Side chains at the interface of a minibinder and an acyl carrier protein

The binder covers a mostly helical surface of acyl carrier protein from Hymenobacter, where exposed isoleucines and a methionine lie among acidic and other polar side chains. It is a minibinder of 93 residues, and it lays its first two helices across this surface. All structures and binding outcomes here come from computed predictions of the interface, not from measurements.

The target sequence is: MEQLIQFQVERMLRRKRRNTALQLQPTSRLVHDIGLDSIDLIELTMNLEHRFHIEIPDAELEQLRTVQDVLDCVDTHLSASHPY

The starting binder, which counts as the best design so far until a mutant outranks it, is: MSRTERQVKRELEKFERKVEREIKKQIAKQKTRKEAQVLGKKLFKHFEEKLYSLLDHLIETKGIDDDEMKRRLTNIADVIADRMEEKVKKIAN

Modelled complex:
């Protein structure tokens, strides 16, 4: 599950990279390393919501800083939608 | 309107609402009316670009290949873009 999430998230982020030579790491910063702005982040989370059938509140979006934060966010919401 | 078209429209309107809230936040930080209006135009142009990008993504992932449906969805996006432009002008006023 986590590796599938990572693959899909990384694919989406590779398409948005300002520097296409950048290799994504879990510690990569969404704004400073990848070059996303706040509107890009909104679009990203909506793509994730559609892809994974989850809902990401706006307040949580504002807390996302790194690739790992995105992965944790998706994993948390998938775990909540399938609680047992 | 088909169920698929309604789903796409709903997603585009969700994007509109989220970005409007963000634009309000950023514009509220500006010190002058001129700076707010300059920022508003930049944010609107970025919203417009990403709105059509989101539409293209949804068309692709939902497998929409009907040209008439694509045209209707584009018209919906055009309405949303025009509506956001007016909202941004009011926010930055």
């Amino acid at each position: 599950m986590e590796q599938l999430i990572q693959f899909q998230v990384e694919r989406m982020l590779r398409r948005k990279r300002r520097n296409t030579a950048l290799q994504l790491q879990p510690t990569s910063r969404l704004v400073h390393d990848i070059g996303l702005d706040s509107i890009d982040l909104i679009e990203l989370t909506m793509n994730l919501e559609h892809r994974f059938h989850i809902e990401i509140p706006d307040a949580e979006l504002e807390q996302l800083r790194t690739v790992q934060d995105v992965l944790d966010c998706v994993d948390t919401h998938l775990s909540a939608s399938h609680p047992y | 309107m088909s169920r698929t078209e309604r789903q796409v429209k709903r997603e585009l309107e969700k994007f509109e609402r989220k970005v409007e809230r963000e634009i309000k936040k950023q514009i509220a930080k500006q010190k002058t009316r001129k700076e707010a209006q300059v920022l508003g135009k930049k944010l609107f142009k970025h919203f417009e670009e990403k709105l059509y990008s989101l539409l293209d993504h949804l068309i692709e992932t939902k497998g929409i290949d009907d040209d008439e449906m694509k045209r209707r969805l584009t018209n919906i996006a055009d309405v949303i873009a025009d509506r956001m432009e007016e909202k941004v002008k009011k926010i930055a006023n």

What happens when K18T puts a threonine on the binder's first helix? The modelled interaction gets far weaker. The lysine lies against the target's I42 and M46 and forms a salt bridge with its D58, whereas the mutant cannot be placed on the target with confidence. Threonine probably lacks both the reach and the charge for this job.

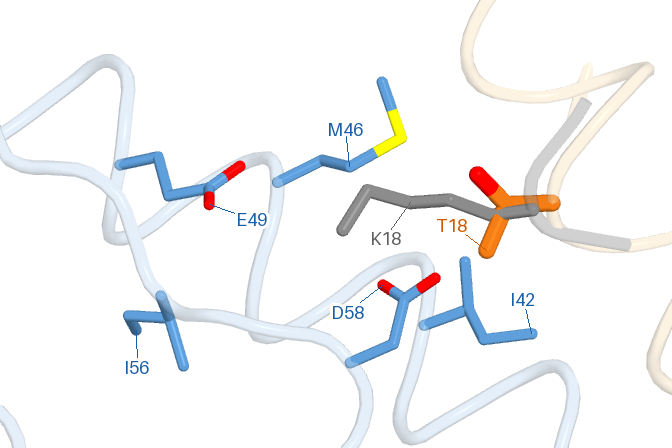
K18T near the target's I42, M46 and D58, with the old side chain in gray, the new one in orange and target residues in blue. In every panel, a dashed line is a polar contact in that particular model; the text follows the consensus of the predictions, so the two can differ.

How does arginine fare in the same place, as K18R? It is predicted to improve binding. Arginine keeps the lysine's contacts and adds three target partners: L61 for packing, E49 for a salt bridge and the backbone of I56 for a hydrogen bond. Its broad, charged tip can engage several groups at once, which likely explains the gain. K18R is carried forward in the best design so far.

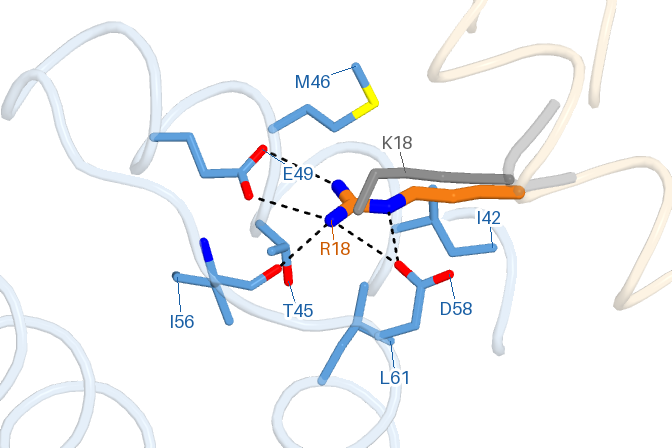
K18R among the target's I42, M46, E49, I56, D58 and L61.

What does K50Y do on the binder's second helix? It is predicted to impair binding greatly. The lysine forms salt bridges with the target's D40 and E43. Tyrosine still packs there and hydrogen bonds to the target's D40 and K16, even removing a close approach of like charges with K16. Neutral contacts appear to be a poor exchange for the salt bridges.

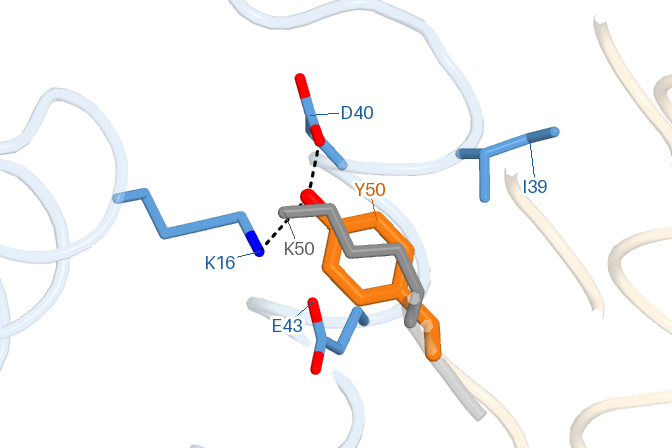
K50Y beside the target's K16, I39, D40 and E43.

What if R17K and E22K are made together on the first helix? The modelled interaction becomes much weaker. In the best design so far, R17 pairs with the target's D58 and E22 hydrogen bonds to the target's S38. The mutant has no reliable docked arrangement, and this pair alone cannot show which edit is responsible.

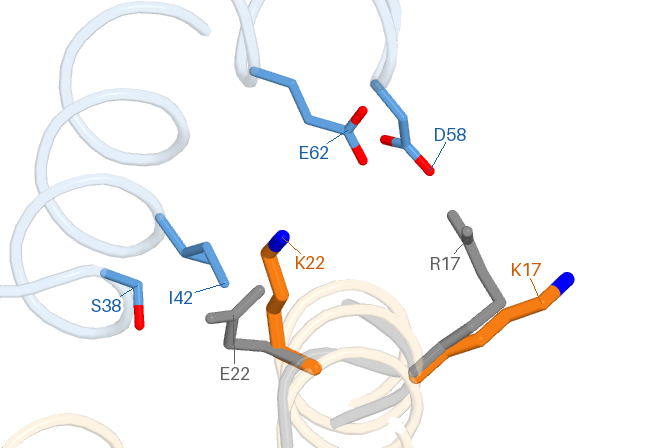
R17K and E22K laid onto the earlier design's pose, near the target's S38, I42, D58 and E62.

Does K62R, on the second helix, make a difference? Predicted binding stays about the same. The lysine rests against the target's H50, while arginine only grazes it. That packing seems to contribute little, and the lysine stays.

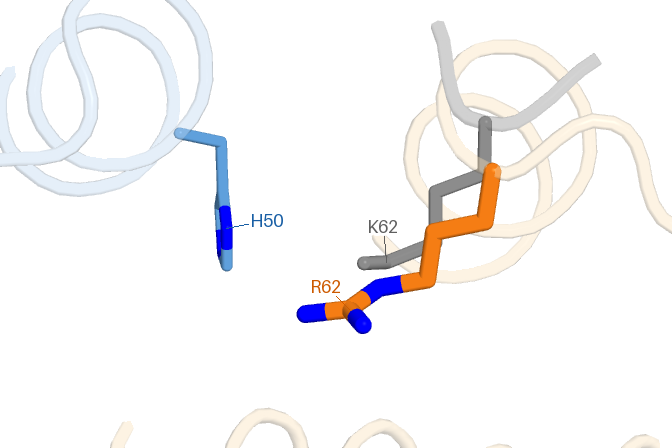
K62R next to the target's H50.

What comes of K14M on the first helix? It is predicted to impair binding. Both side chains lie against the target's M46, but only lysine forms a salt bridge with its E49. Methionine mimics the greasy stem of lysine without the charged end, so the missing charge is the likely cause.

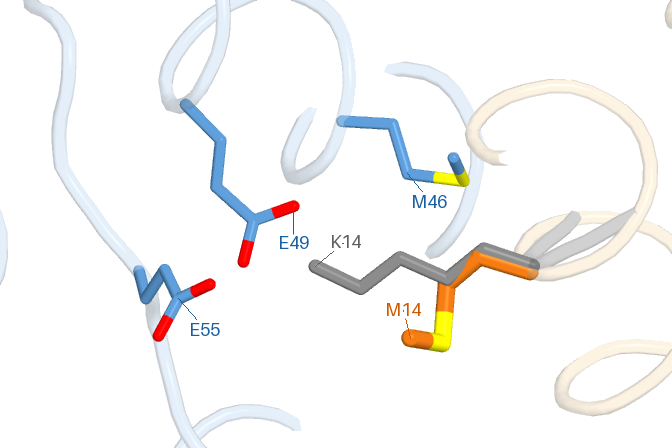
K14M with the target's M46, E49 and E55.

How does the binder respond to R18Q? The modelled interaction weakens sharply, leaving no trustworthy placement on the target. Glutamine can donate hydrogen bonds, but it is shorter than arginine and neutral, so it presumably cannot replace the salt bridges to the target's E49 and D58.

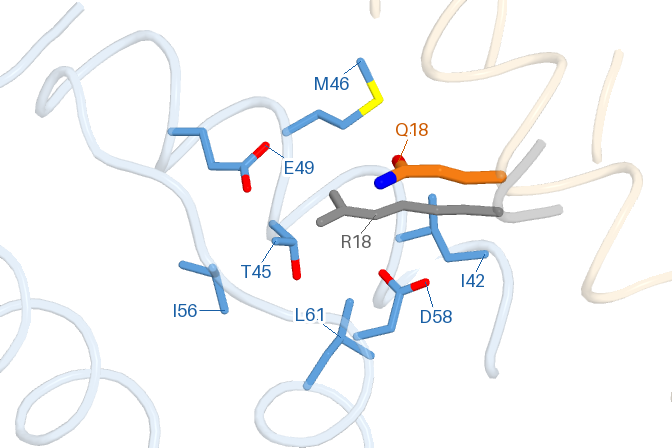
R18Q among the target's I42, M46, E49, I56 and D58.

What does E22K do on its own? It is predicted to impair binding severely, and again the position of the binder becomes uncertain. This edit is therefore enough to cause a large loss without R17K. Glutamate can accept a hydrogen bond from the target's S38, which the charged tip of lysine cannot. Lysine may also be unwelcome among the binder's own positive R18, R21 and K25.

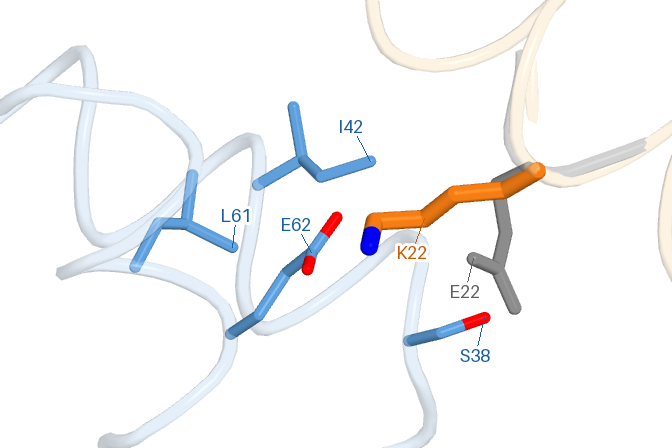
E22K laid onto the earlier design's pose, near the target's S38, I42, L61 and E62.

What about a hydrophobic side chain on the first helix, through R18V? The modelled interaction gets far weaker, with no dependable bound structure. Valine might seem to suit the target's I42 and M46, but it is short and offers nothing to the acids beside them. Taken with threonine and glutamine, it suggests that this position needs length and positive charge together.

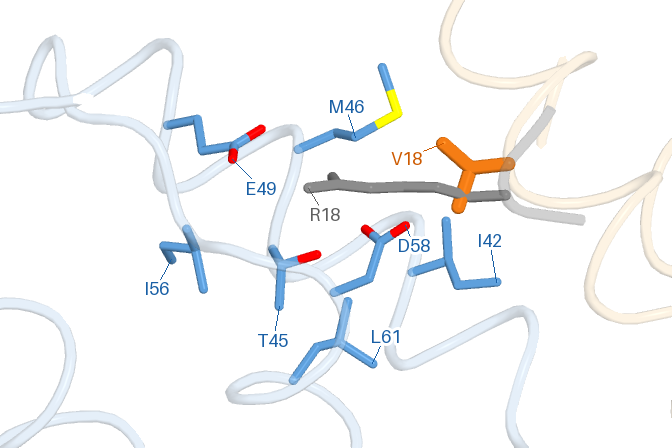
R18V among the target's I42, M46, E49 and D58.

What follows when L58I and K62E are combined on the second helix? The modelled interaction gets far stronger. Both positions still pack against the target's H50, and the new glutamate also hydrogen bonds to it. Elsewhere, the binder's E11 gains packing and a hydrogen bond with H50 and no longer sits close to the target's like-charged E49, while the binder's H57 bonds to the backbone of the target's N47.

The binder gives up the salt bridge from R17 to the target's D58 and the contact from R18 to the target's L61. Fuller engagement of H50 plausibly outweighs these losses, though neither edit can be credited alone. Both join K18R in the best design so far.

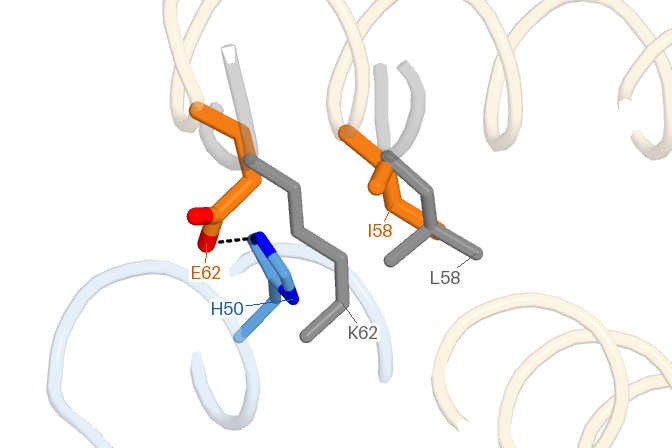
L58I and K62E around the target's H50.

How do H46I and E62L, both on the second helix, fare together? They are predicted to impair binding greatly. Isoleucine keeps the contact with the target's I39 but loses the histidine's hydrogen bonds to its D37 and D40. Leucine likewise touches the target's H50 without bonding to it, and the binder's E11 lets go of H50 too. Lost polar contacts probably explain the drop, but the share of each edit is unknown.

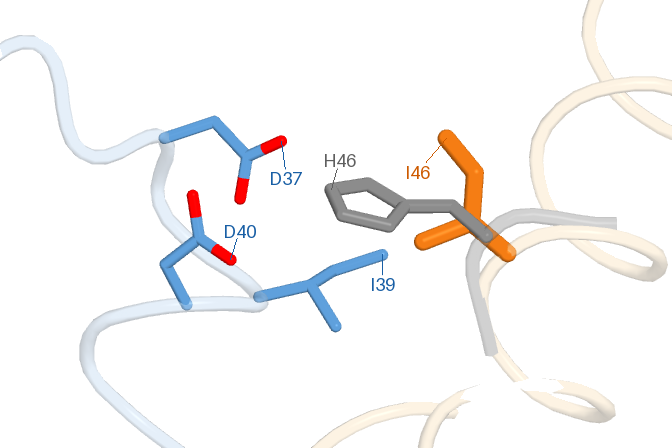
H46I beside the target's D37, I39 and D40.

What is the effect of H57N on the same helix? The modelled interaction is essentially unchanged. Histidine lies against the target's N47 and H50 and bonds to the N47 backbone. Asparagine keeps the packing on N47 and hydrogen bonds to the target's R15 instead. The trade appears even, and histidine is retained.

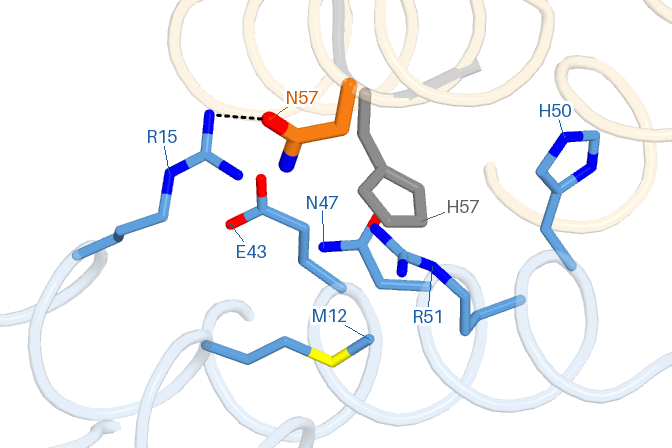
H57N near the target's R15, N47 and H50.

What happens with I58H, one residue along? It is predicted to impair binding. Either side chain touches the target's H50, so the direct contact does not explain the result. The cost may be indirect: although the binder's T61 gains a hydrogen bond to H50, its E11 loses contact with that residue and its H57 loses the bond to the target's N47 backbone.

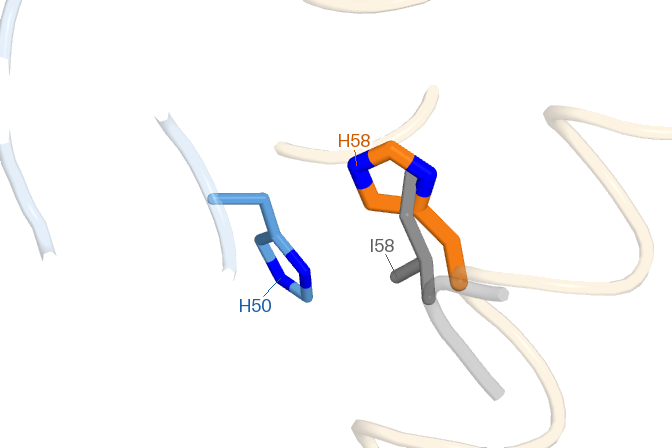
I58H next to the target's H50.

What if F15I on the first helix is paired with I58L on the second? The modelled interaction becomes much weaker. Phenylalanine spans the target's I42, E43 and M46, while isoleucine reaches only M46. The restored leucine still meets the target's H50, but the binder's E11 and H57 lose their hydrogen bonds in that area. Reduced packing at the centre is a plausible cause, although the edit at position 58 may also contribute.

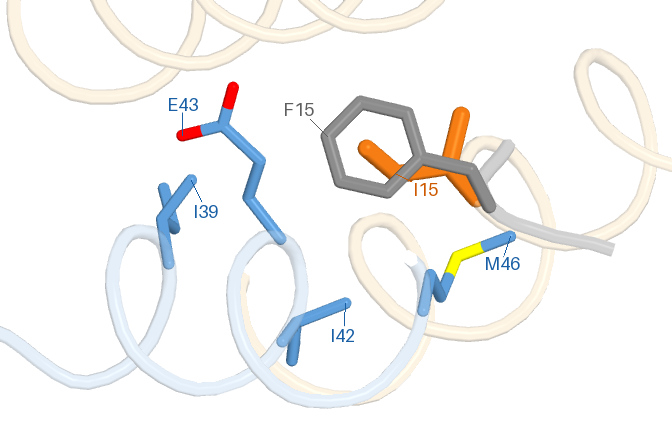
F15I facing the target's I39, I42, E43 and M46.

How does H46R compare with the best design so far? Predicted binding is about level. Histidine hydrogen bonds to the target's D37 and D40 and touches its I39, whereas arginine forms salt bridges with the same acids and gives up the packing. Either way of meeting the acids seems to serve, and the edit is not carried forward.

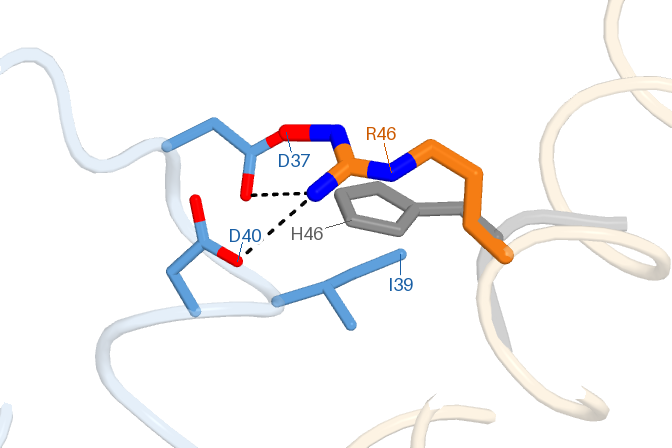
H46R beside the target's D37, I39 and D40.

What does a larger side chain do on the second helix, in L54Y? The modelled interaction gets weaker. Tyrosine keeps the leucine's contact with the target's M46 and adds one with its N47, yet the binder's E11 loses its hold on the target's H50. The bulkier ring may disturb the neighbouring fit, costing more than the added contact returns.

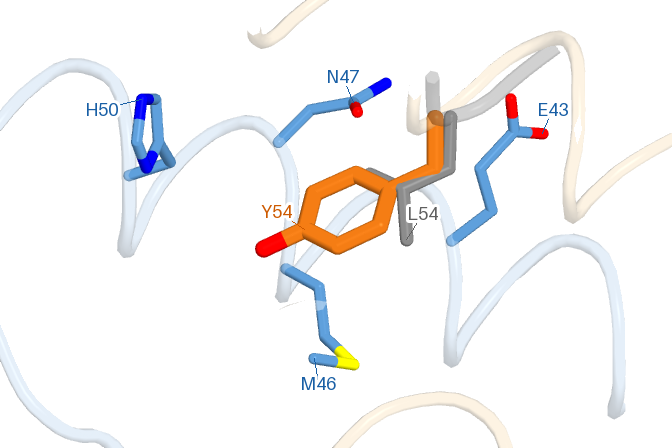
L54Y near the target's E43, M46, N47 and H50.

What is the result of H57F? It is predicted to improve binding. Phenylalanine gives up the hydrogen bond to the target's N47 backbone, keeps the packing against N47 and H50, and also reaches the target's M12. Since polar asparagine makes no clear difference here, the gain probably comes from a larger, nonpolar ring meeting the methionine. The edit is kept.

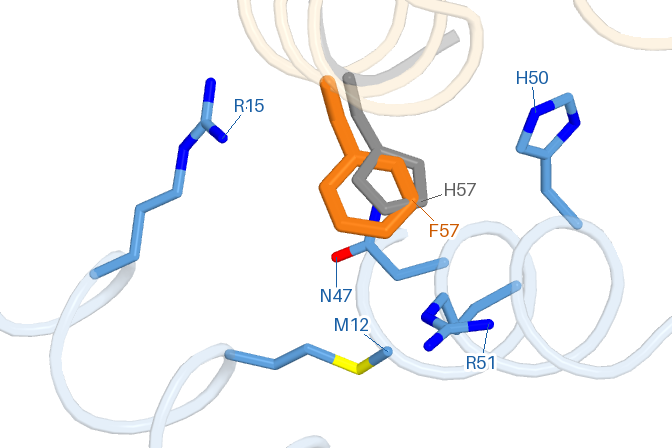
H57F among the target's M12, R15, N47, H50 and R51.

The best design overall carries K18R, H57F, L58I and K62E, and its modelled interaction is far stronger than that of the start, with a confidently predicted interface. Its sequence is: MSRTERQVKRELEKFERRVEREIKKQIAKQKTRKEAQVLGKKLFKHFEEKLYSLLDFIIETEGIDDDEMKRRLTNIADVIADRMEEKVKKIAN

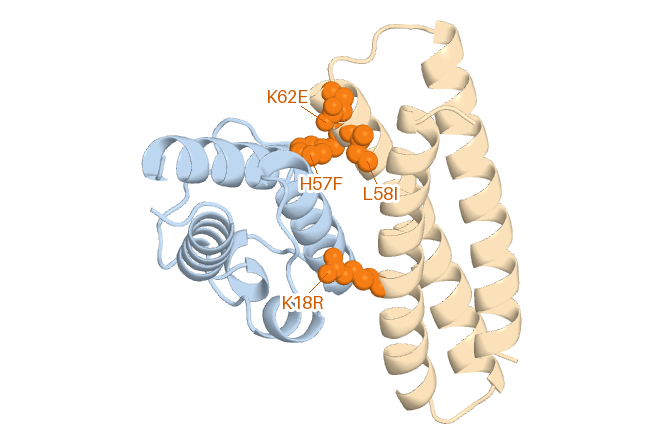
The whole final complex, with the target in pale blue, the binder in pale orange and the side chains that differ from the start as orange spheres.

Against this target, the predictions favor a hydrophobic centre edged with well-placed charges. The binder's F15, V19 and L54 cover the target's I39, I42 and M46. Around them, long positive side chains meet the target's acids: arginine at binder position 18 for E49 and D58, lysine at 14 for E49, and lysine at 50 for D40 and E43. Binder position 46 accepts histidine or arginine opposite the target's D37 and D40, while position 22 favors glutamate opposite its S38. Near the target's H50, the favored binder combination is glutamate at 11 and 62, isoleucine at 58 and phenylalanine at 57.

The predictions argue against short or neutral side chains at binder position 18, against giving up the salt bridges at 14 and 50, and against reversing the charge at 22, however acidic the target looks. They also disfavor tyrosine at 54 and histidine at 58, both of which keep their local packing while the binder's E11 loses the target's H50. With less certainty, because these edits come only in pairs, they discourage a smaller side chain at 15 and purely hydrophobic ones at 46 and 62.